Researcher: The target is dCTP deaminase: MLLSHTELLDLVDQRVIQNTTHDNVNGASIDVRLGATLLIERLYPSDQRPIVNLAARESPVLIPKPLDLYNGWVLEPGDFVLAATVETFHLPNDLCCEFKLKSSVARSGIEHSLAGWGDPGWSDATLTLELRNTLQHQALRLEPGMKIGQVIFWRLNTPVPDNASYSKRGQYNGQKLPQPSKGIR

The starting minibinder is: RPPFKNAEELAAFLRSLFQQAKAMAARGLPPPGKPAREPKSEEEAMEWMFSPETAQRYRDLREELKRR

The predicted pose of the binder on its target:
Amino acid sequence: MLLSHTELLDLVDQRVIQNTTHDNVNGASIDVRLGATLLIERLYPSDQRPIVNLAARESPVLIPKPLDLYNGWVLEPGDFVLAATVETFHLPNDLCCEFKLKSSVARSGIEHSLAGWGDPGWSDATLTLELRNTLQHQALRLEPGMKIGQVIFWRLNTPVPDNASYSKRGQYNGQKLPQPSKGIR
Amino acid sequence: RPPFKNAEELAAFLRSLFQQAKAMAARGLPPPGKPAREPKSEEEAMEWMFSPETAQRYRDLREELKRR
Repeated sequence: MLLSHTELLDLVDQRVIQNTTHDNVNGASIDVRLGATLLIERLYPSDQRPIVNLAARESPVLIPKPLDLYNGWVLEPGDFVLAATVETFHLPNDLCCEFKLKSSVARSGIEHSLAGWGDPGWSDATLTLELRNTLQHQALRLEPGMKIGQVIFWRLNTPVPDNASYSKRGQYNGQKLPQPSKGIR
Repeated sequence: RPPFKNAEELAAFLRSLFQQAKAMAARGLPPPGKPAREPKSEEEAMEWMFSPETAQRYRDLREELKRR
């Protein structure tokens, strides 16, 4: 069941989503903001570029870049970054969620990877965002705290039992940073 | 256009920054040129995460929004 405006206000009051206010609750979604830190790909000379073997649980080397208040971060054409939401999530076993970019952000040429799903039991964590500037010629400025997207929530008719919950099977509980891949399992 | 609507919005952002800074330290991912120690407060987190100039910009905005 998709949660309504009133039910979303209750989620904020119950601290299912934290570091937000009622002002960020829309008719059927909650706006989320760009957090303080990006992870940026480490640069290599052309003759020293490693191959990252995802099947061996390797991950790309990423460097944290805290965002300046007014200068933010400039995504050059084609640039990829990991980011995290300001908000933290504490989903019970009967609630899941999905992230969508704000239309204005998407129309500006930013793409996010289609992996913005929060499972029941996913808790004490920010949502990791995978952002890329798809423009060929123009750079895009990201600013800290900007509304980057929105989250919609569904309540399950039956809670996920504990043995199937993200609280027991998930890899990303408790993560507050943008989280690089832990490799393919 | 202001980067934050009011003091409450900036406070939420700074709480999130502190949580992120603790997570960075716990994972051994300090910002370039910073020690690997865990910050113990929001103020220490701003100093750890940012240049002195950037940290001061956030402090100035926090004070400005409190006066509104």

Modeller: All structures and binding changes here are computed predictions, not measurements.

Researcher: Is the binder with Arg1Val and Tyr58His predicted to bind more strongly?

Modeller: No, it appears far weaker, with no reliable pose, so the parent stays. Arg1 only grazes the target, but Tyr58, in helix 3, lies against target Leu69 and hydrogen-bonds to the Leu67 backbone. The shorter histidine may not reach both.

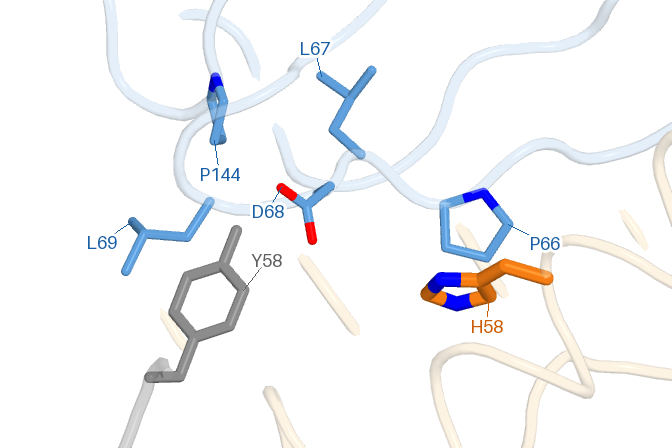
Tyr58His overlaid on the parent's pose near target Leu67 and Leu69, with the old side chain gray, the new orange and the target blue. Here and below, any dashes link polar atoms that lie close in one sampled model; only those that persist from model to model count as bonds in the text.

Researcher: Are Leu17Val, Pro32Leu and Leu61Asn likely to strengthen binding?

Modeller: No, they probably weaken it greatly, and no convincing complex emerges. The parent's Leu17 rests on target Ala36 and its Leu61 on target Leu69, while Pro32 is peripheral. Polar asparagine may be a poor partner for a leucine.

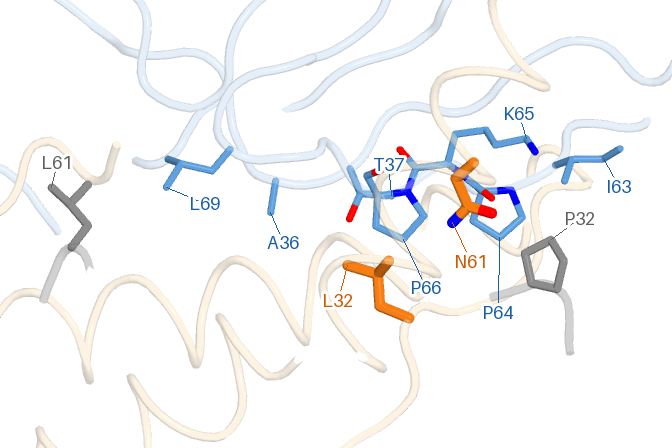
Leu61Asn and Pro32Leu overlaid on the parent's pose near target Pro64 and Leu69.

Researcher: Might Arg1Lys, Phe13Tyr and Ser16Leu make a weaker binder?

Modeller: Yes, a weaker one in the prediction. In helix 1, Tyr13 still covers target Gly35, Ala36, Pro144 and Gly145, but loses Val86. Leu16 touches that valine yet cannot make serine's hydrogen bond to its backbone. Lys1 remains marginal.

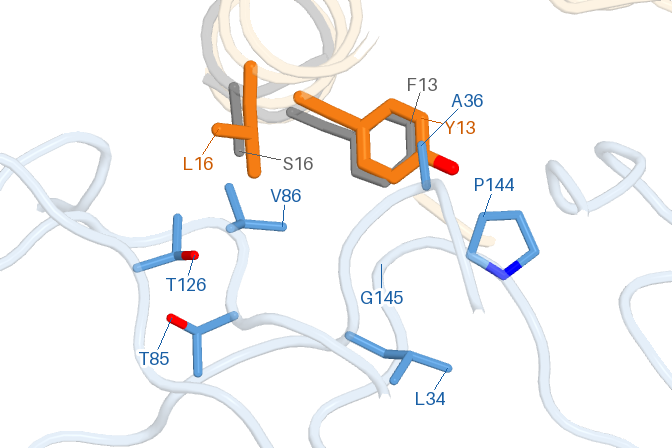
Phe13Tyr and Ser16Leu near target Ala36, Val86 and Pro144.

Researcher: Do Phe13Asn and Arg15Glu weaken the interaction?

Modeller: Yes, severely in the model, leaving no dependable pose. Asparagine probably cannot replace the ring on that largely nonpolar patch. The other swap reverses the charge of a residue that hydrogen-bonds to target Asn19.

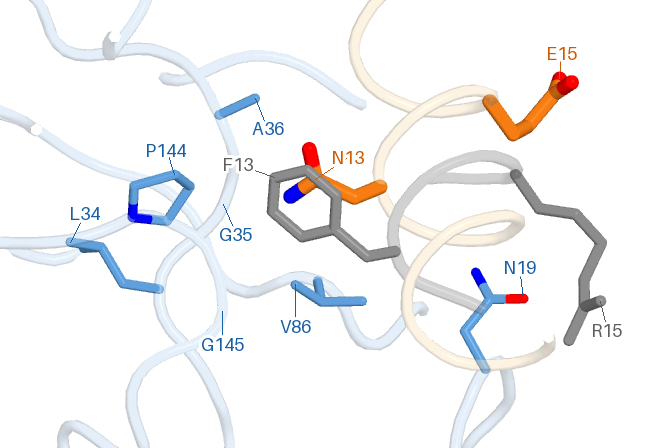
Phe13Asn and Arg15Glu near target Asn19, Ala36 and Val86.

Researcher: Is the Ser16Gln, Ala23Asp and Pro31Val mutant predicted to bind more strongly?

Modeller: No, it appears weaker. Gln16 reaches target Thr126 but gives up the Val86 backbone bond. Asp23 adds a bond to the target's Lys176 backbone, and Val31 makes no lasting contact. Binder Glu9 and Gln19 also lose hydrogen bonds, so the cause is unclear.

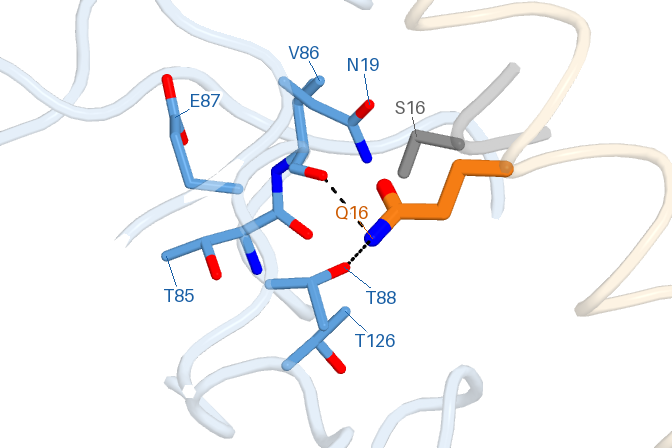
Ser16Gln near target Val86 and Thr126.

Researcher: Are Arg1Tyr and Met49Glu likely to strengthen binding?

Modeller: No, they probably weaken it sharply, and the binder finds no clear placement. Met49, in helix 2, leans on target Pro66, whose nonpolar ring would offer little to a charged glutamate.

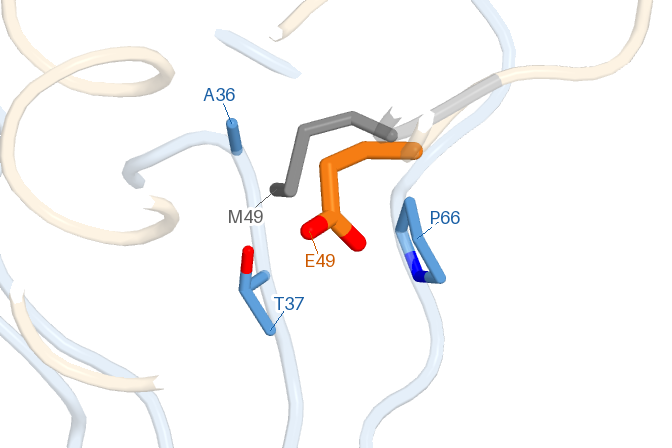
Met49Glu overlaid on the parent's pose near target Pro66.

Researcher: Might Pro2Ser and Gln20Glu make a weaker binder?

Modeller: Not weaker; predicted stronger, in fact, and this becomes the parent. Position 2 has no steady contact either way. Glu20, in helix 1, keeps glutamine's bonds to the target's Ala36 backbone and Thr37, adds one to the Thr37 backbone, and trades Lys176 packing for Ala36 and Leu177. A carboxylate plausibly suits backbone NH groups. Binder Pro3 also gains contacts, so the credit may be shared.

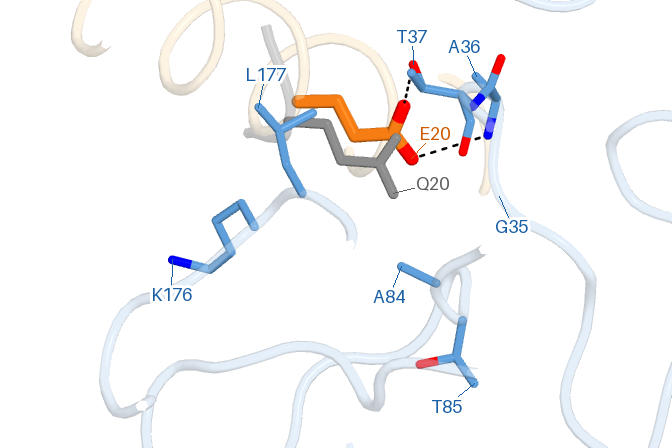
Gln20Glu near target Ala36, Thr37 and Leu177.

Researcher: Do Pro3Ala and Gln19Arg weaken the interaction?

Modeller: Yes, the predicted loss is large. In the N-terminal loop, Ala3 keeps target Gly145 but loses proline's Met146 contact and backbone bond to Arg33. Gln19 lies against target Lys176, whereas Arg19 only brushes it, perhaps because both are positive.

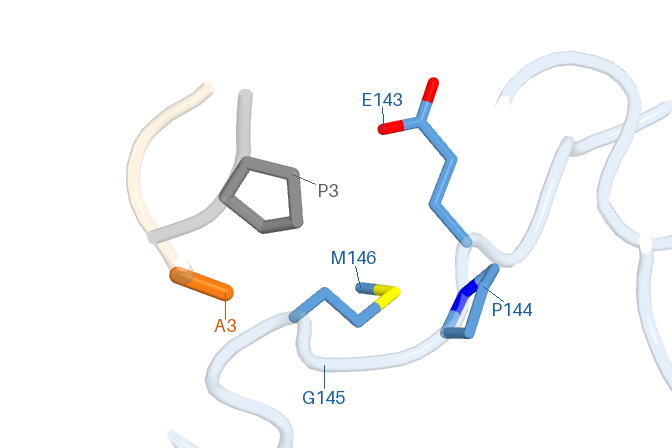
Pro3Ala near target Gly145 and Met146.

Researcher: Is Pro3Ala with Ser16Gln predicted to bind more strongly?

Modeller: No, it appears much weaker, without a trustworthy pose. The parent's Pro3 packing and Ser16 bond to target Val86 are both at stake, but there are no new contacts to interpret.

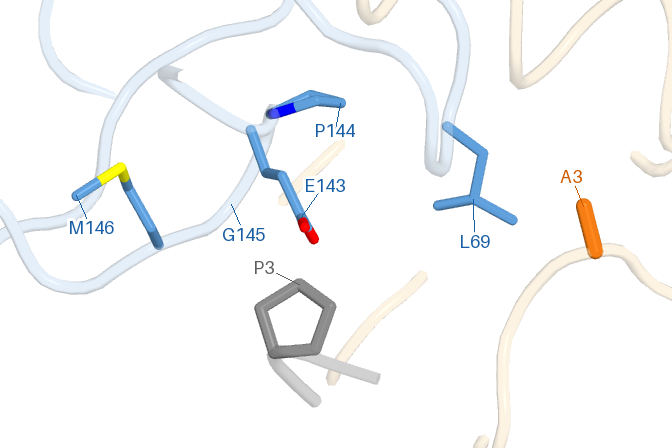
Pro3Ala overlaid on the parent's pose near target Gly145 and Met146.

Researcher: Are Ser16Leu and Thr54Tyr likely to strengthen binding?

Modeller: No, they probably weaken it greatly, and the docking is uncertain. Leucine again removes a hydrogen-bonding group. Thr54, in helix 3, sits against target Asp68, where a bulky, rigid ring may fit poorly.

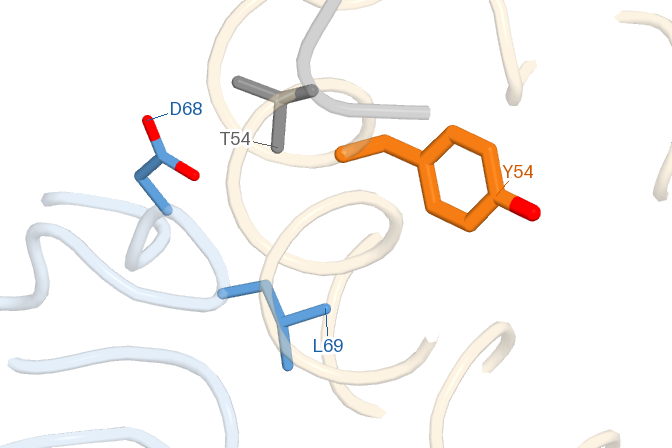
Thr54Tyr overlaid on the parent's pose near target Asp68 and Leu69.

Researcher: Might Arg1Gly, Ser16Gln and Gln19Arg make a weaker binder?

Modeller: Yes, weaker by prediction. Gly1 stays marginal, and Gln16 trades the target's Val86 backbone for that of Lys176. Arg19 forms a salt bridge with target Asp124 but sits close to Lys176, where repulsion may offset the gain.

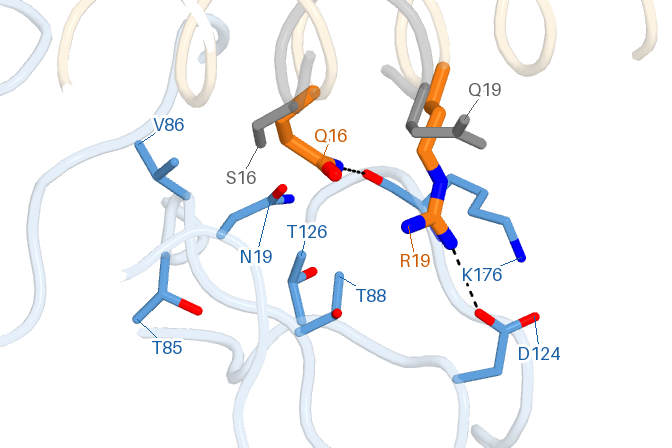
Ser16Gln and Gln19Arg near target Val86, Asp124 and Lys176.

Researcher: Do Ser16Gln, Leu17Ala and Thr54Gln weaken the interaction?

Modeller: No, the modelled interaction tightens, and this is the new parent. Gln16 now hydrogen-bonds to target Asn19 while touching Val86 and Thr126. Ala17 withdraws almost entirely from target Ala36. Gln54 keeps target Asp68 and reaches the Leu69 backbone with a hydrogen bond. Since Gln16 also appears in weaker mutants, it may need the smaller neighbour or the added bond in helix 3.

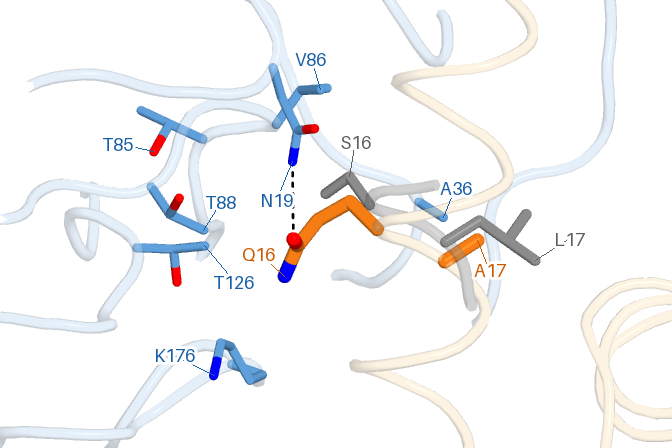
Ser16Gln and Leu17Ala near target Asn19, Ala36 and Val86.

Researcher: Is the Pro3Ala and Glu9Asp mutant predicted to bind more strongly?

Modeller: Yes, it appears stronger and becomes the parent. Asp9, in helix 1, keeps the salt bridge to target Arg33. Ala3 holds target Met146 but loses Gly145 and Arg33. Meanwhile binder Ser2 gains target Tyr70, and Phe4 gains Leu69 and Pro144, suggesting that the loop resettles. Pro3Ala accompanies large predicted losses earlier, so its effect seems to depend on context.

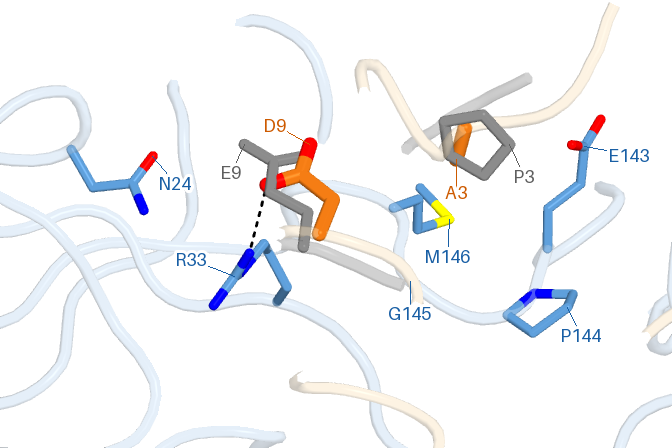
Pro3Ala and Glu9Asp near target Arg33 and Met146.

Researcher: Are Phe13His, Gln19Asn and Glu20Asp likely to strengthen binding?

Modeller: No, they probably weaken it a great deal. All three side chains shrink. His13 loses target Val86 and Gly145, and Asn19 of the binder leaves target Lys176. Asp20 still bonds to target Thr37 but misses both backbone bonds, suggesting that charge cannot replace reach.

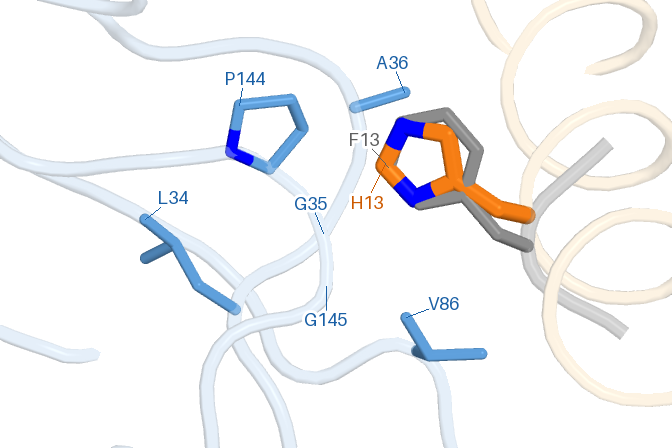
Phe13His near target Ala36, Val86 and Gly145.

Researcher: Might Ala12Ile, Phe13Tyr and Leu29Ala make a weaker binder?

Modeller: Yes, far weaker in the prediction. Ile12 touches target Asn19 as alanine does, and Ala29 drops a faint contact with target Pro64. Tyr13 again loses target Val86, so its hydroxyl may shift the ring, though no mutant isolates that swap.

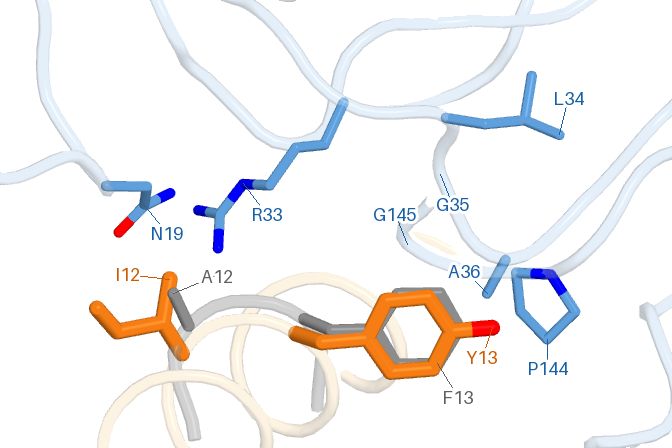
Phe13Tyr and Ala12Ile near target Asn19, Ala36 and Pro144.

Researcher: Do Ser2Arg and Gln54Thr weaken the interaction?

Modeller: Yes, a large weakening is expected. Arg2 leaves target Tyr70, and binder Ala3 and Phe4 lose contacts too. Thr54 hydrogen-bonds to target Asp68 but not to the Leu69 backbone, which supports a role for glutamine's length.

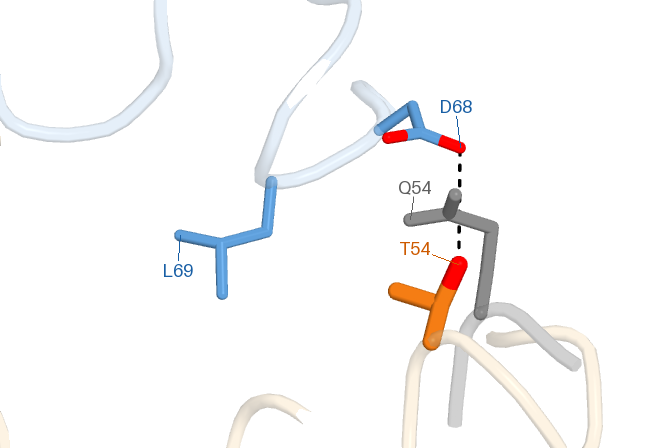
Gln54Thr near target Asp68 and Leu69.

Researcher: Is the Phe4Leu, Ala17Ile and Arg27Lys mutant predicted to bind more strongly?

Modeller: No, it appears far weaker. Leu4 keeps target Gly145 but loses Leu69 and Pro144, which the larger ring spans. Ile17 restores packing on target Ala36, while binder Gln16 loses its bond to target Asn19. Lys27 preserves the bond to target Gln179.

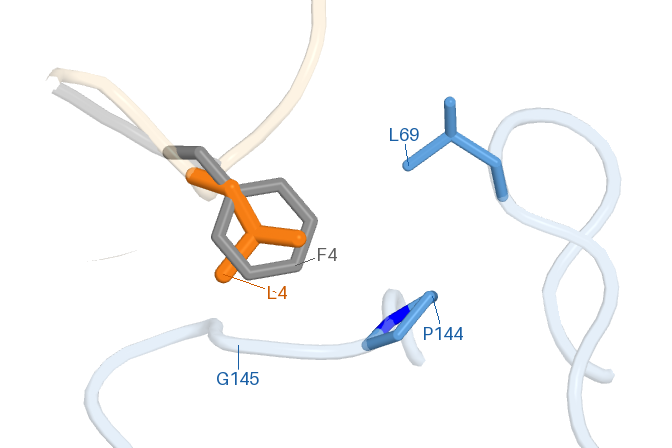
Phe4Leu near target Leu69, Pro144 and Gly145.

Researcher: Which design is best overall?

Modeller: The current parent, carrying Pro2Ser, Pro3Ala, Glu9Asp, Ser16Gln, Leu17Ala, Gln20Glu and Thr54Gln. It is predicted to bind far better than the starting design, with a confidently modelled interface.

Its sequence is: RSAFKNAEDLAAFLRQAFQEAKAMAARGLPPPGKPAREPKSEEEAMEWMFSPEQAQRYRDLREELKRR

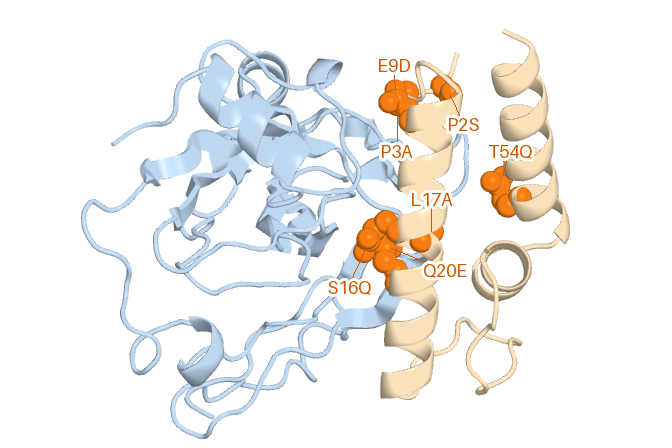
The final complex, with the target pale blue, the binder pale orange and the changed side chains as orange spheres.

Researcher: What does this target want from a binder?

Modeller: Every mutant combines swaps, so each preference is an inference. The predictions favor phenylalanine at binder positions 4 and 13, covering the target's Pro144 and Gly145 and extending to Leu69 and Val86 respectively. They also favor keeping binder Met49 and Phe50 on target Pro66, and Tyr58 and Leu61 on target Leu69.

Around that packing, they favor polar side chains long enough to reach the target's backbone: Glu20 for Ala36 and Thr37, and Gln54 for Leu69. An acid at binder position 9 pairs with target Arg33. Binder Arg15 and Gln16 bond to target Asn19, with Gln16 favored only in the company of Ala17 and Gln54. Small residues at 2 and 3 suit the final loop.

The predictions argue against replacing Phe13, even with tyrosine, shrinking positions 4 or 20, or putting leucine at 16 or tyrosine at 54. They also disfavor charged or polar substitutes on the nonpolar patches, and arginine at binder position 19, beside the target's Lys176.